# Mutating a minibinder against arsenate reductase

The target is arsenate reductase.

Target sequence: MASILFLCTGNSCRSQMAEGWAKFLWQGQHDVYSAGLKAHGLNPYAVRVMKEAGVDISQQKSQVIDDVPWQSMDYVTTVCGHADEHCPSLPVKAKKIHHPFDDPPRLAQDLTDEEEILFVYRRVRDEIRDFLDGWEGMKQ

Starting binder: QRRIRLRDMSPAEFDEFGIRLYRYFKRAARRNPEAALERLERIARRLNPDNSRYYAAILRMFRRYLRRLADSSSSSEEEEED

Predicted complex (target, then binder):
Amino acid sequence: MASILFLCTGNSCRSQMAEGWAKFLWQGQHDVYSAGLKAHGLNPYAVRVMKEAGVDISQQKSQVIDDVPWQSMDYVTTVCGHADEHCPSLPVKAKKIHHPFDDPPRLAQDLTDEEEILFVYRRVRDEIRDFLDGWEGMKQ
Amino acid sequence: QRRIRLRDMSPAEFDEFGIRLYRYFKRAARRNPEAALERLERIARRLNPDNSRYYAAILRMFRRYLRRLADSSSSSEEEEED
């Protein structure tokens, strides 16, 4: 049993998908949280592509670091470069892991066709799954 | 010469390839959906199987789109803008 926090800038997409995947893949064996430097709300495309993969994140909260028990985490994983560069100095014993993923809203910023938009969200969704499925410390 | 090599595509190359392929098939499917599907399947057989999850996502996207065209007349869901 470990406590894991996923950090992103807005806690809207990548960290939300990571929380969803981790809860699903690890079957409740660990306490999983996500948070951001700001709380920008849950991204509807992220909800939609996770649901396509069988994971319902629609009830997850977009929240800031202070809304989670960050002092007691075993792992703090930053999932975007911006959060890692601007991550507050957390005075914790947590192991800090940096594993950045591409930003789906930025990838989709010039796309107008919904299938193209979902395509880039699905790629990042699946890369996050691969990372968590291969997480050596969590496999038994 | 077919230069479709997905074995070690970067994420950016994968996105560009998938979107470009999808746009091509949208155009082709408007003229002949059955021929477009056959061509897609030929291309898919040449894709690197090591990336099978991404291949399935691309194929699912195209098959879903082509099925929608076959079930109804083309909709104005998208214009030729980028």
């Amino acid at each position: 049993m470990a406590s894991i926090l996923f950090l992103c800038t807005g806690n809207s997409c990548r960290s939300q998908m990571a929380e969803g995947w981790a809860k699903f893949l690890w079957q409740g064996q660990h306490d999983v949280y996500s948070a951001g430097l700001k709380a920008h709300g849950l991204n509807p495309y992220a909800v939609r592509v996770m649901k396509e993969a069988g994971v319902d994140i629609s009830q997850q909260k977009s929240q800031v670091i202070d809304d989670v028990p960050w002092q007691s985490m075993d792992y703090v994983t930053t999932v975007c470069g911006h959060a890692d560069e601007h991550c507050p100095s957390l005075p914790v014993k947590a192991k800090k892991i940096h594993h950045p993923f591409d930003d789906p809203p930025r990838l989709a910023q010039d796309l107008t066709d919904e299938e193209e938009i979902l395509f880039v969200y699905r790629r990042v969704r699946d890369e996050i799954r691969d990372f968590l499925d291969g997480w050596e410390g969590m496999k038994q | 010469q077919r230069r479709i090599r997905l074995r070690d595509m970067s994420p950016a190359e994968f996105d560009e390839f998938g979107i470009r392929l999808y746009r091509y098939f949208k155009r082709a499917a408007r003229r002949n959906p059955e021929a477009a599907l056959e061509r897609l399947e030929r291309i898919a057989r040449r894709l690197n199987p090591d990336n099978s999850r991404y291949y399935a996502a691309i194929l699912r996207m195209f098959r879903r789109y082509l099925r929608r065209l076959a079930d109804s007349s083309s909709s104005s869901e998208e214009e030729e803008e980028d």

All structures and binding outcomes here come from computation, and none is measured.

## Candidate 1

Predicted binding by the F14Q, L40Y, R53D variant surpasses that of the starting design. In the binder's first helix, Phe14 lies against target Phe119 and Arg123, whereas Gln14 only grazes Phe119. In its third helix, Asp53 gives up the contact Arg53 makes with target Asp126 and the salt bridge to Asp130. Position 40, in the second helix, stays clear of the target. These contacts do not explain the gain. All three mutations carry forward.

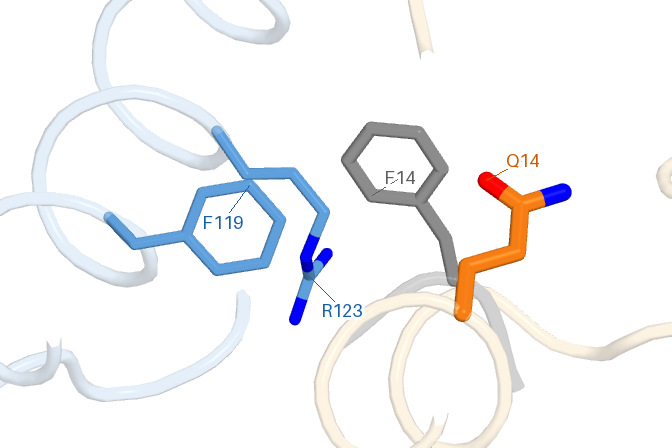
F14Q beside target Phe119 and Arg123, with the old side chain gray, the new one orange and target residues blue. These views use one predicted model apiece and draw its polar contacts as dashes; the text follows the consensus of the predictions, so the two can differ.

## Candidate 2

With D15E and R23Q, modelled binding deteriorates sharply versus the best design so far. No reliable pose emerges. Binder Asp15 normally rests on target Val120 and forms a salt bridge with Arg123, while binder Arg23 pairs with target Glu116. The longer glutamate may fit poorly, and neutral glutamine cannot form a salt bridge.

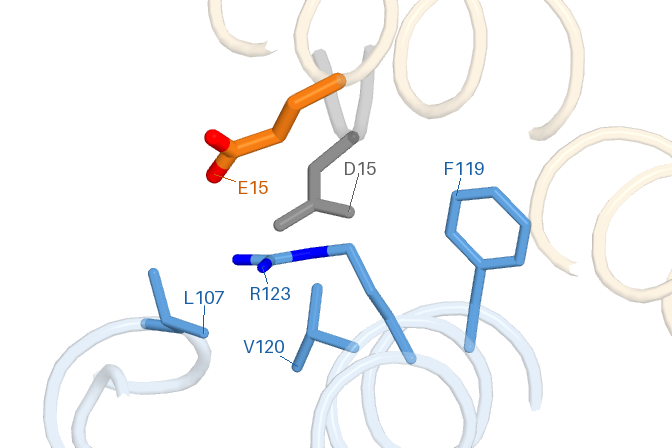
D15E overlaid on the earlier pose, near target Val120 and Arg123.

## Candidate 3

The A12R, A57N variant is predicted to bind the target more strongly than the best design so far. Binder Ala12 only brushes target Arg123, but Arg12 reaches Asp102 for a salt bridge and lies against Leu107. Where Ala57 has no lasting contact, binder Asn57 meets target Phe119 and Arg122 and hydrogen-bonds to Asp126. Binder Asp53 also gains a salt bridge with target Arg129, despite sitting near the like-charged Asp126.

Longer, polar side chains plausibly reach partners that alanine cannot, though their shares of the gain are unresolved. Both mutations are kept, making this the best design so far.

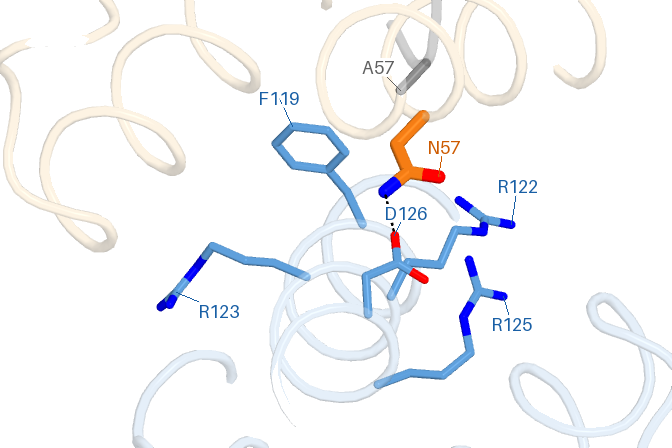
A57N with target Phe119, Arg122 and Asp126.

## Candidate 4

The P11A, K26R, M61R variant probably binds far worse, and it has no dependable pose. In the best design so far, binder Pro11 touches target Arg123, Lys26 pairs with target Asp113, and Met61 covers target Glu115 and Phe119. Putting a charge against that aromatic ring may be costly, but any of the mutations could contribute.

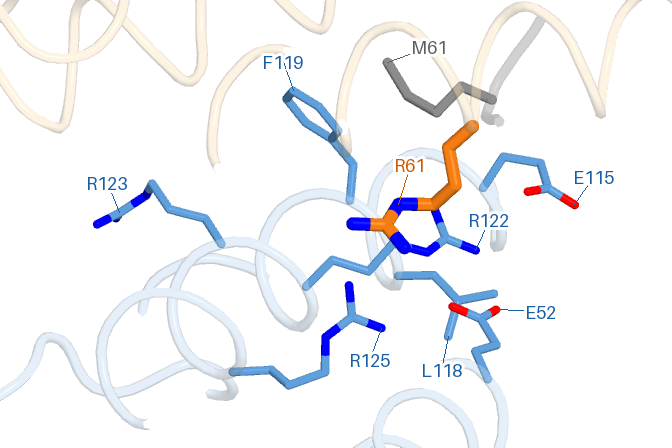
M61R overlaid on the earlier pose, near target Glu115, Phe119 and Arg122.

## Candidate 5

Should K26G, D53S and Y54F be adopted, the target is expected to be held much more weakly. The complex cannot be placed with confidence. The binder loses the charges that pair Lys26 with target Asp113 and Asp53 with target Arg129, and glycine may also loosen the first helix. Binder Phe54 retains the ring that Tyr54 sets against target Phe119.

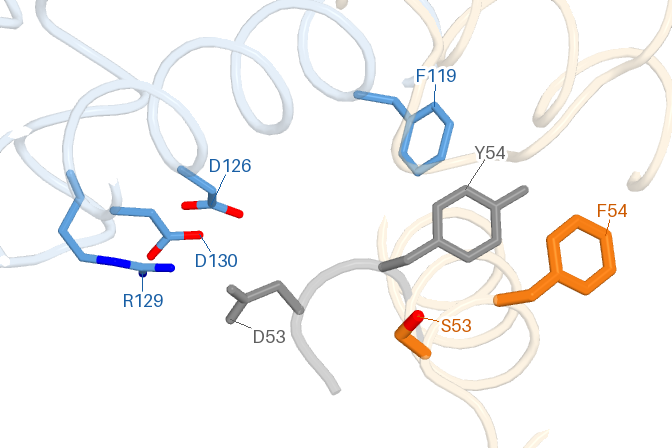
D53S and Y54F overlaid on the earlier pose, near target Phe119, Asp126 and Arg129.

## Candidate 6

With R12L, D53A and I58H applied, predicted binding is greatly reduced. Binder Leu12 cannot pair with target Asp102, and Ala53 loses hold of Asp126 and Arg129. His58 still meets target Phe119, but is more polar than isoleucine. Binder Tyr54 also leaves Phe119, and Asn57 loses its hydrogen bond to target Asp126, suggesting that the third helix sits less well.

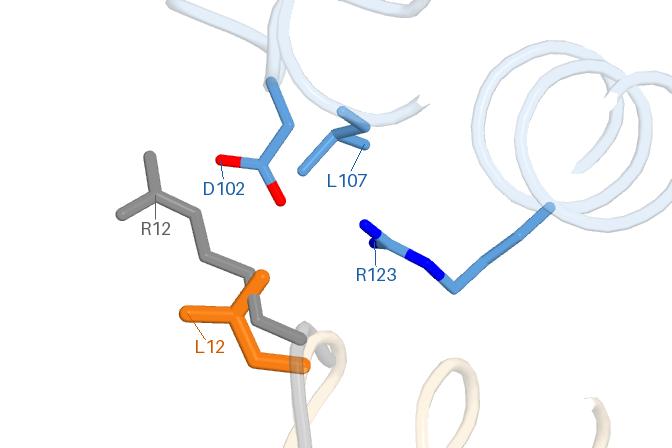
R12L with target Asp102, Leu107 and Arg123.

## Candidate 7

Computed binding by the P11G, N51S variant resembles that of the best design so far. Binder Gly11 trades proline's packing against target Arg123 for a backbone hydrogen bond to it, while loop position 51 remains off the interface. Binder Arg12 loses its salt bridge to target Asp102, so neither that pairing nor the proline appears essential. The mutations are not kept.

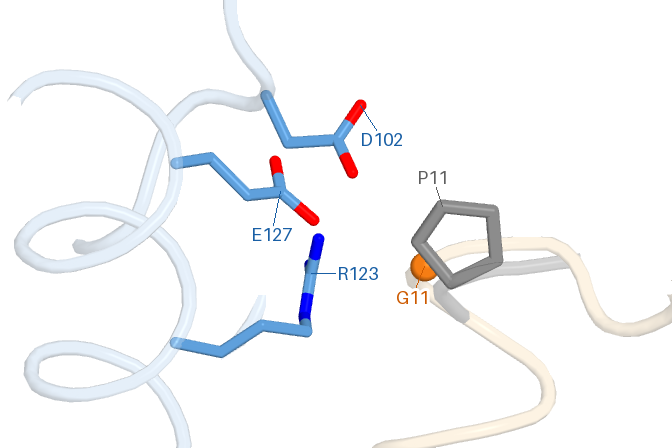
P11G with target Asp102, Arg123 and Glu127.

## Candidate 8

With D15I and I58V, modelled binding deteriorates steeply. Binder Ile15 still touches target Arg123, but loses the salt bridge and the Val120 contact. Nearby, binder Pro11 shifts from Arg123 to target Glu127, and Gln14 hydrogen-bonds to Arg123. Since binder Val58 maintains contact with target Phe119, the missing charge at position 15 is the likelier cause.

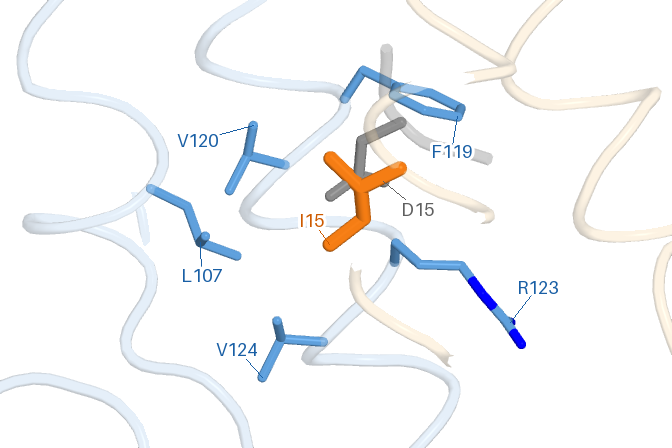
D15I with target Val120 and Arg123.

## Candidate 9

The E16A, Y54F variant is predicted to bind as strongly as the best design so far. Binder position 16 has no persistent contact either way, and Phe54 lies on target Phe119 just as tyrosine does. The hydroxyl seems dispensable, which points toward K26G or D53S in candidate 5. Neither mutation carries forward.

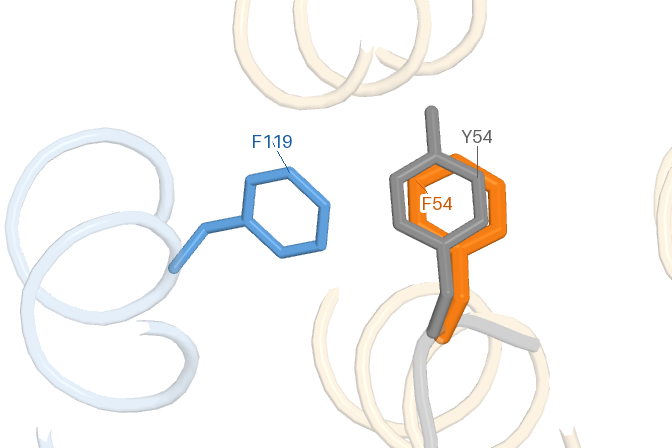
Y54F beside target Phe119.

## Candidate 10

The G18M, M61K, R64E variant probably binds much worse. Binder Met18, like glycine, hardly reaches target Phe119. Lys61 abandons methionine's packing on target Glu115 and Phe119, and only skims Glu52 and Arg122. Glu64 loses arginine's salt bridge to Glu115 and may be repelled by it. Binder Asp53 also parts from target Arg129. As in candidate 4, a charge at position 61 is suspect, though not tested alone.

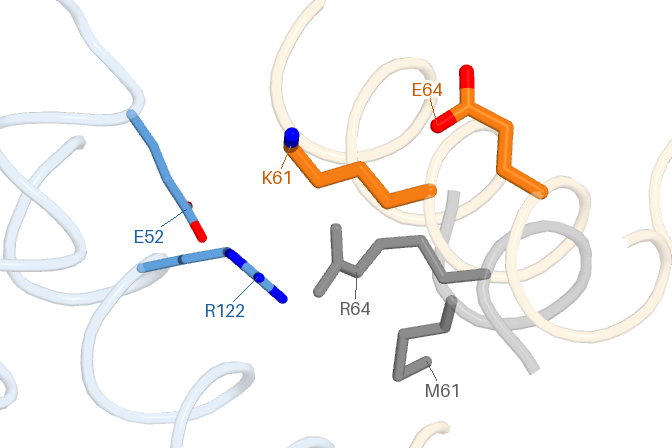
M61K and R64E near target Glu52 and Arg122, with the old binder overlaid on the new pose.

## Candidate 11

Should D15E and N57M be adopted, the predicted hold on the target becomes far weaker. The binder docks differently. Its Glu15 pairs with target Arg122 and Arg125 instead of Arg123, close to the like-charged Glu52. Met57 lies on target Glu115, Glu116 and Phe119, without asparagine's hydrogen bond to Asp126. The short polar side chains may be what fixes the original alignment.

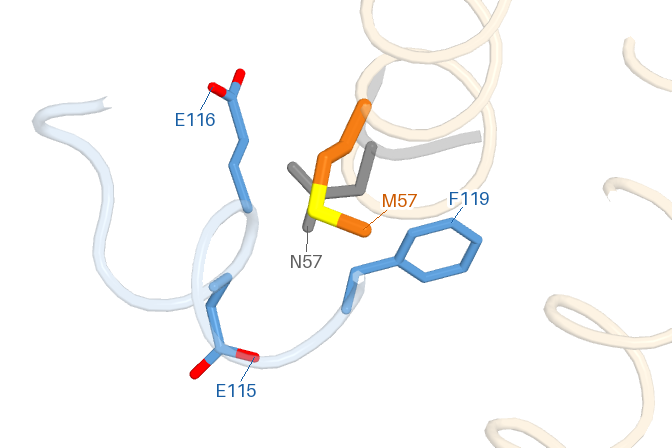
N57M near target Glu115, Glu116 and Phe119, with the old binder overlaid on the new pose.

## Candidate 12

With P11I, R23N and N57Q applied, expected binding is heavily reduced. No convincing pose is found. Binder Ile11 brings branched bulk to the Arg123 contact, Asn23 lacks the charge to pair with target Glu116, and Gln57 may be too long for the hydrogen bond to target Asp126. Their effects cannot be separated.

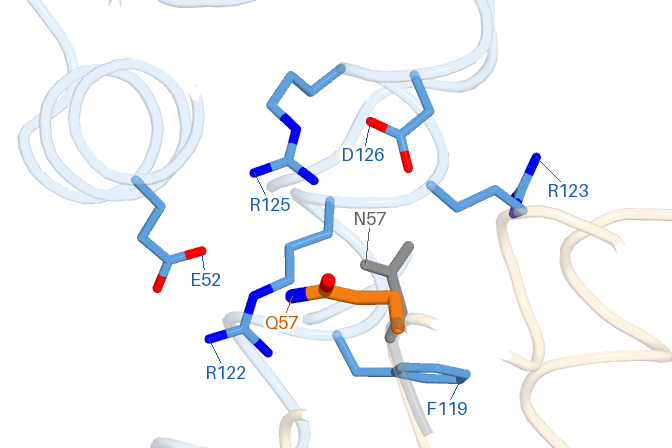
N57Q overlaid on the earlier pose, near target Phe119, Arg122 and Asp126.

## Candidate 13

Predicted binding by the Y22H, R60E variant trails that of the best design so far. Binder Tyr22 hydrogen-bonds to target Asp113 and spans Glu115 and Glu116, whereas the smaller histidine reaches only Glu116. Binder Arg60 pairs with target Glu52 and lies along Arg122, but Glu60 loses that salt bridge and scarcely meets Arg122. Either loss could matter.

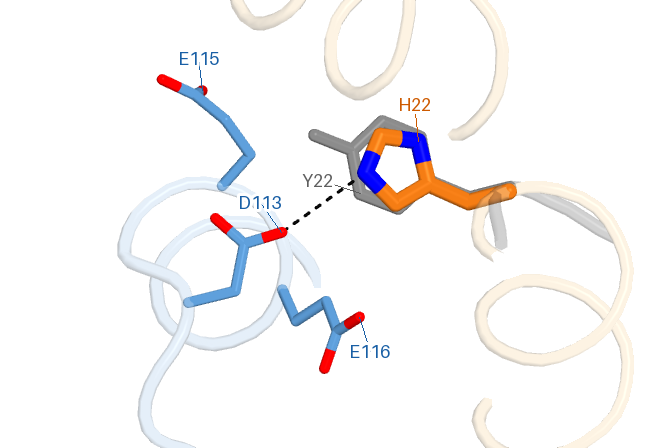
Y22H with target Asp113, Glu115 and Glu116.

## Candidate 14

With R12V, R60Q and R64K, modelled binding holds steady. Binder Val12 gives up the salt bridge to target Asp102. Gln60 hydrogen-bonds to target Glu52 and Arg122, plausibly making up for its lost charge, and Lys64 touches target Glu115 without a salt bridge. This tolerance suggests that D53A or I58H matters more than R12L in candidate 6. The best design so far is unchanged.

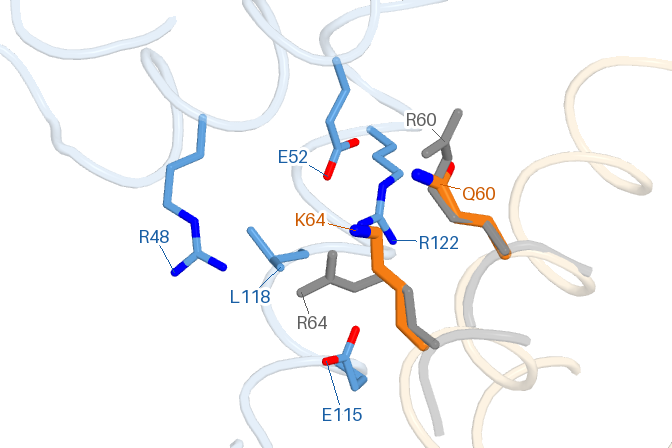
R64K and R60Q with target Glu52, Glu115 and Arg122.

## Candidate 15

The D15I, G18F, D53N variant is predicted to bind far less strongly than the best design so far. Its pose is uncertain. The binder loses the acids that pair with target Arg123 and Arg129, while Phe18 may crowd the spot beside target Phe119 that glycine leaves open.

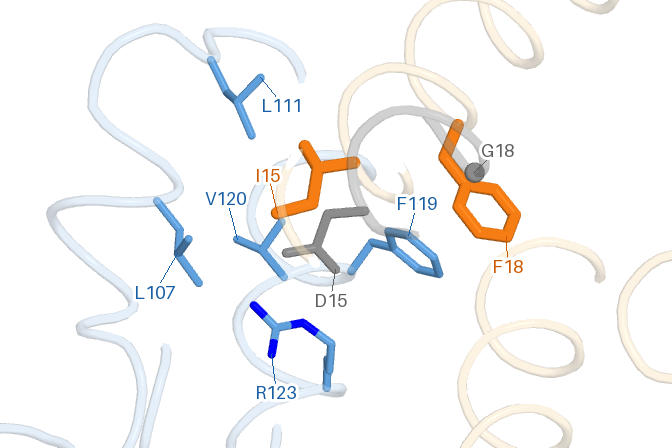
D15I and G18F overlaid on the earlier pose, near target Phe119, Val120 and Arg123.

## Candidate 16

The I58V, R64A variant probably binds about equally to the best design so far. Binder Val58 still rests on target Phe119, strengthening the case against D15I in candidate 8. Binder Ala64 touches target Glu115, losing the salt bridge but also the like-charge proximity to Arg48 and Arg122, and these effects may cancel. The mutations are not kept.

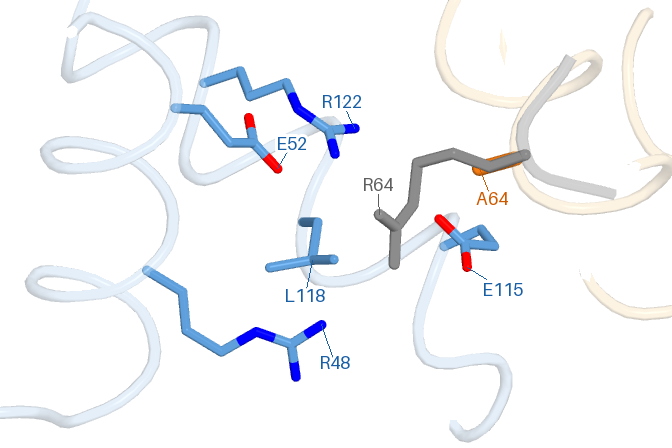
R64A with target Arg48, Glu115 and Arg122.

## What the target wants

The best design overall is candidate 3, carrying A12R, F14Q, L40Y, R53D and A57N. It has a confidently modelled interface and is predicted to bind far better than the start.

Final binder: QRRIRLRDMSPREQDEFGIRLYRYFKRAARRNPEAALERYERIARRLNPDNSDYYANILRMFRRYLRRLADSSSSSEEEEED

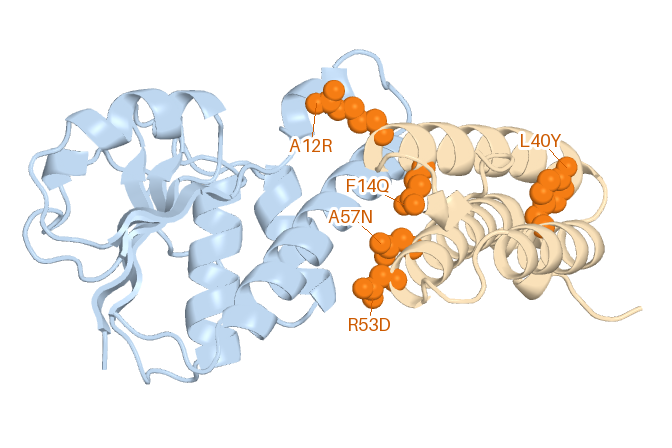
The final complex, with the target pale blue, the binder pale orange and side chains that differ from the start as orange spheres.

The predictions favor a nonpolar cover for target Phe119, ringed by matched polar partners. On the binder, that cover consists of tyrosine or phenylalanine at 54, isoleucine or valine at 58, and methionine at 61.

Around it, the clearest preference is for binder Asp15 against target Arg123, as every candidate with glutamate or isoleucine there fares much worse. The predictions also favor binder Asp53 for target Arg129, Asn57 for Asp126, Arg23 for Glu116, and Tyr22 and Lys26 for Asp113. Mutations always come in groups, so these individual preferences are inferred.

Binder positions 12 and 64 tolerate small nonpolar residues, 11 accepts glycine, and 60 accepts glutamine. The changes to avoid appear to be a positive charge at 61, histidine at 58, bulk at 18, longer side chains at 15 or 57, and acids at 60 or 64 facing the target's glutamates.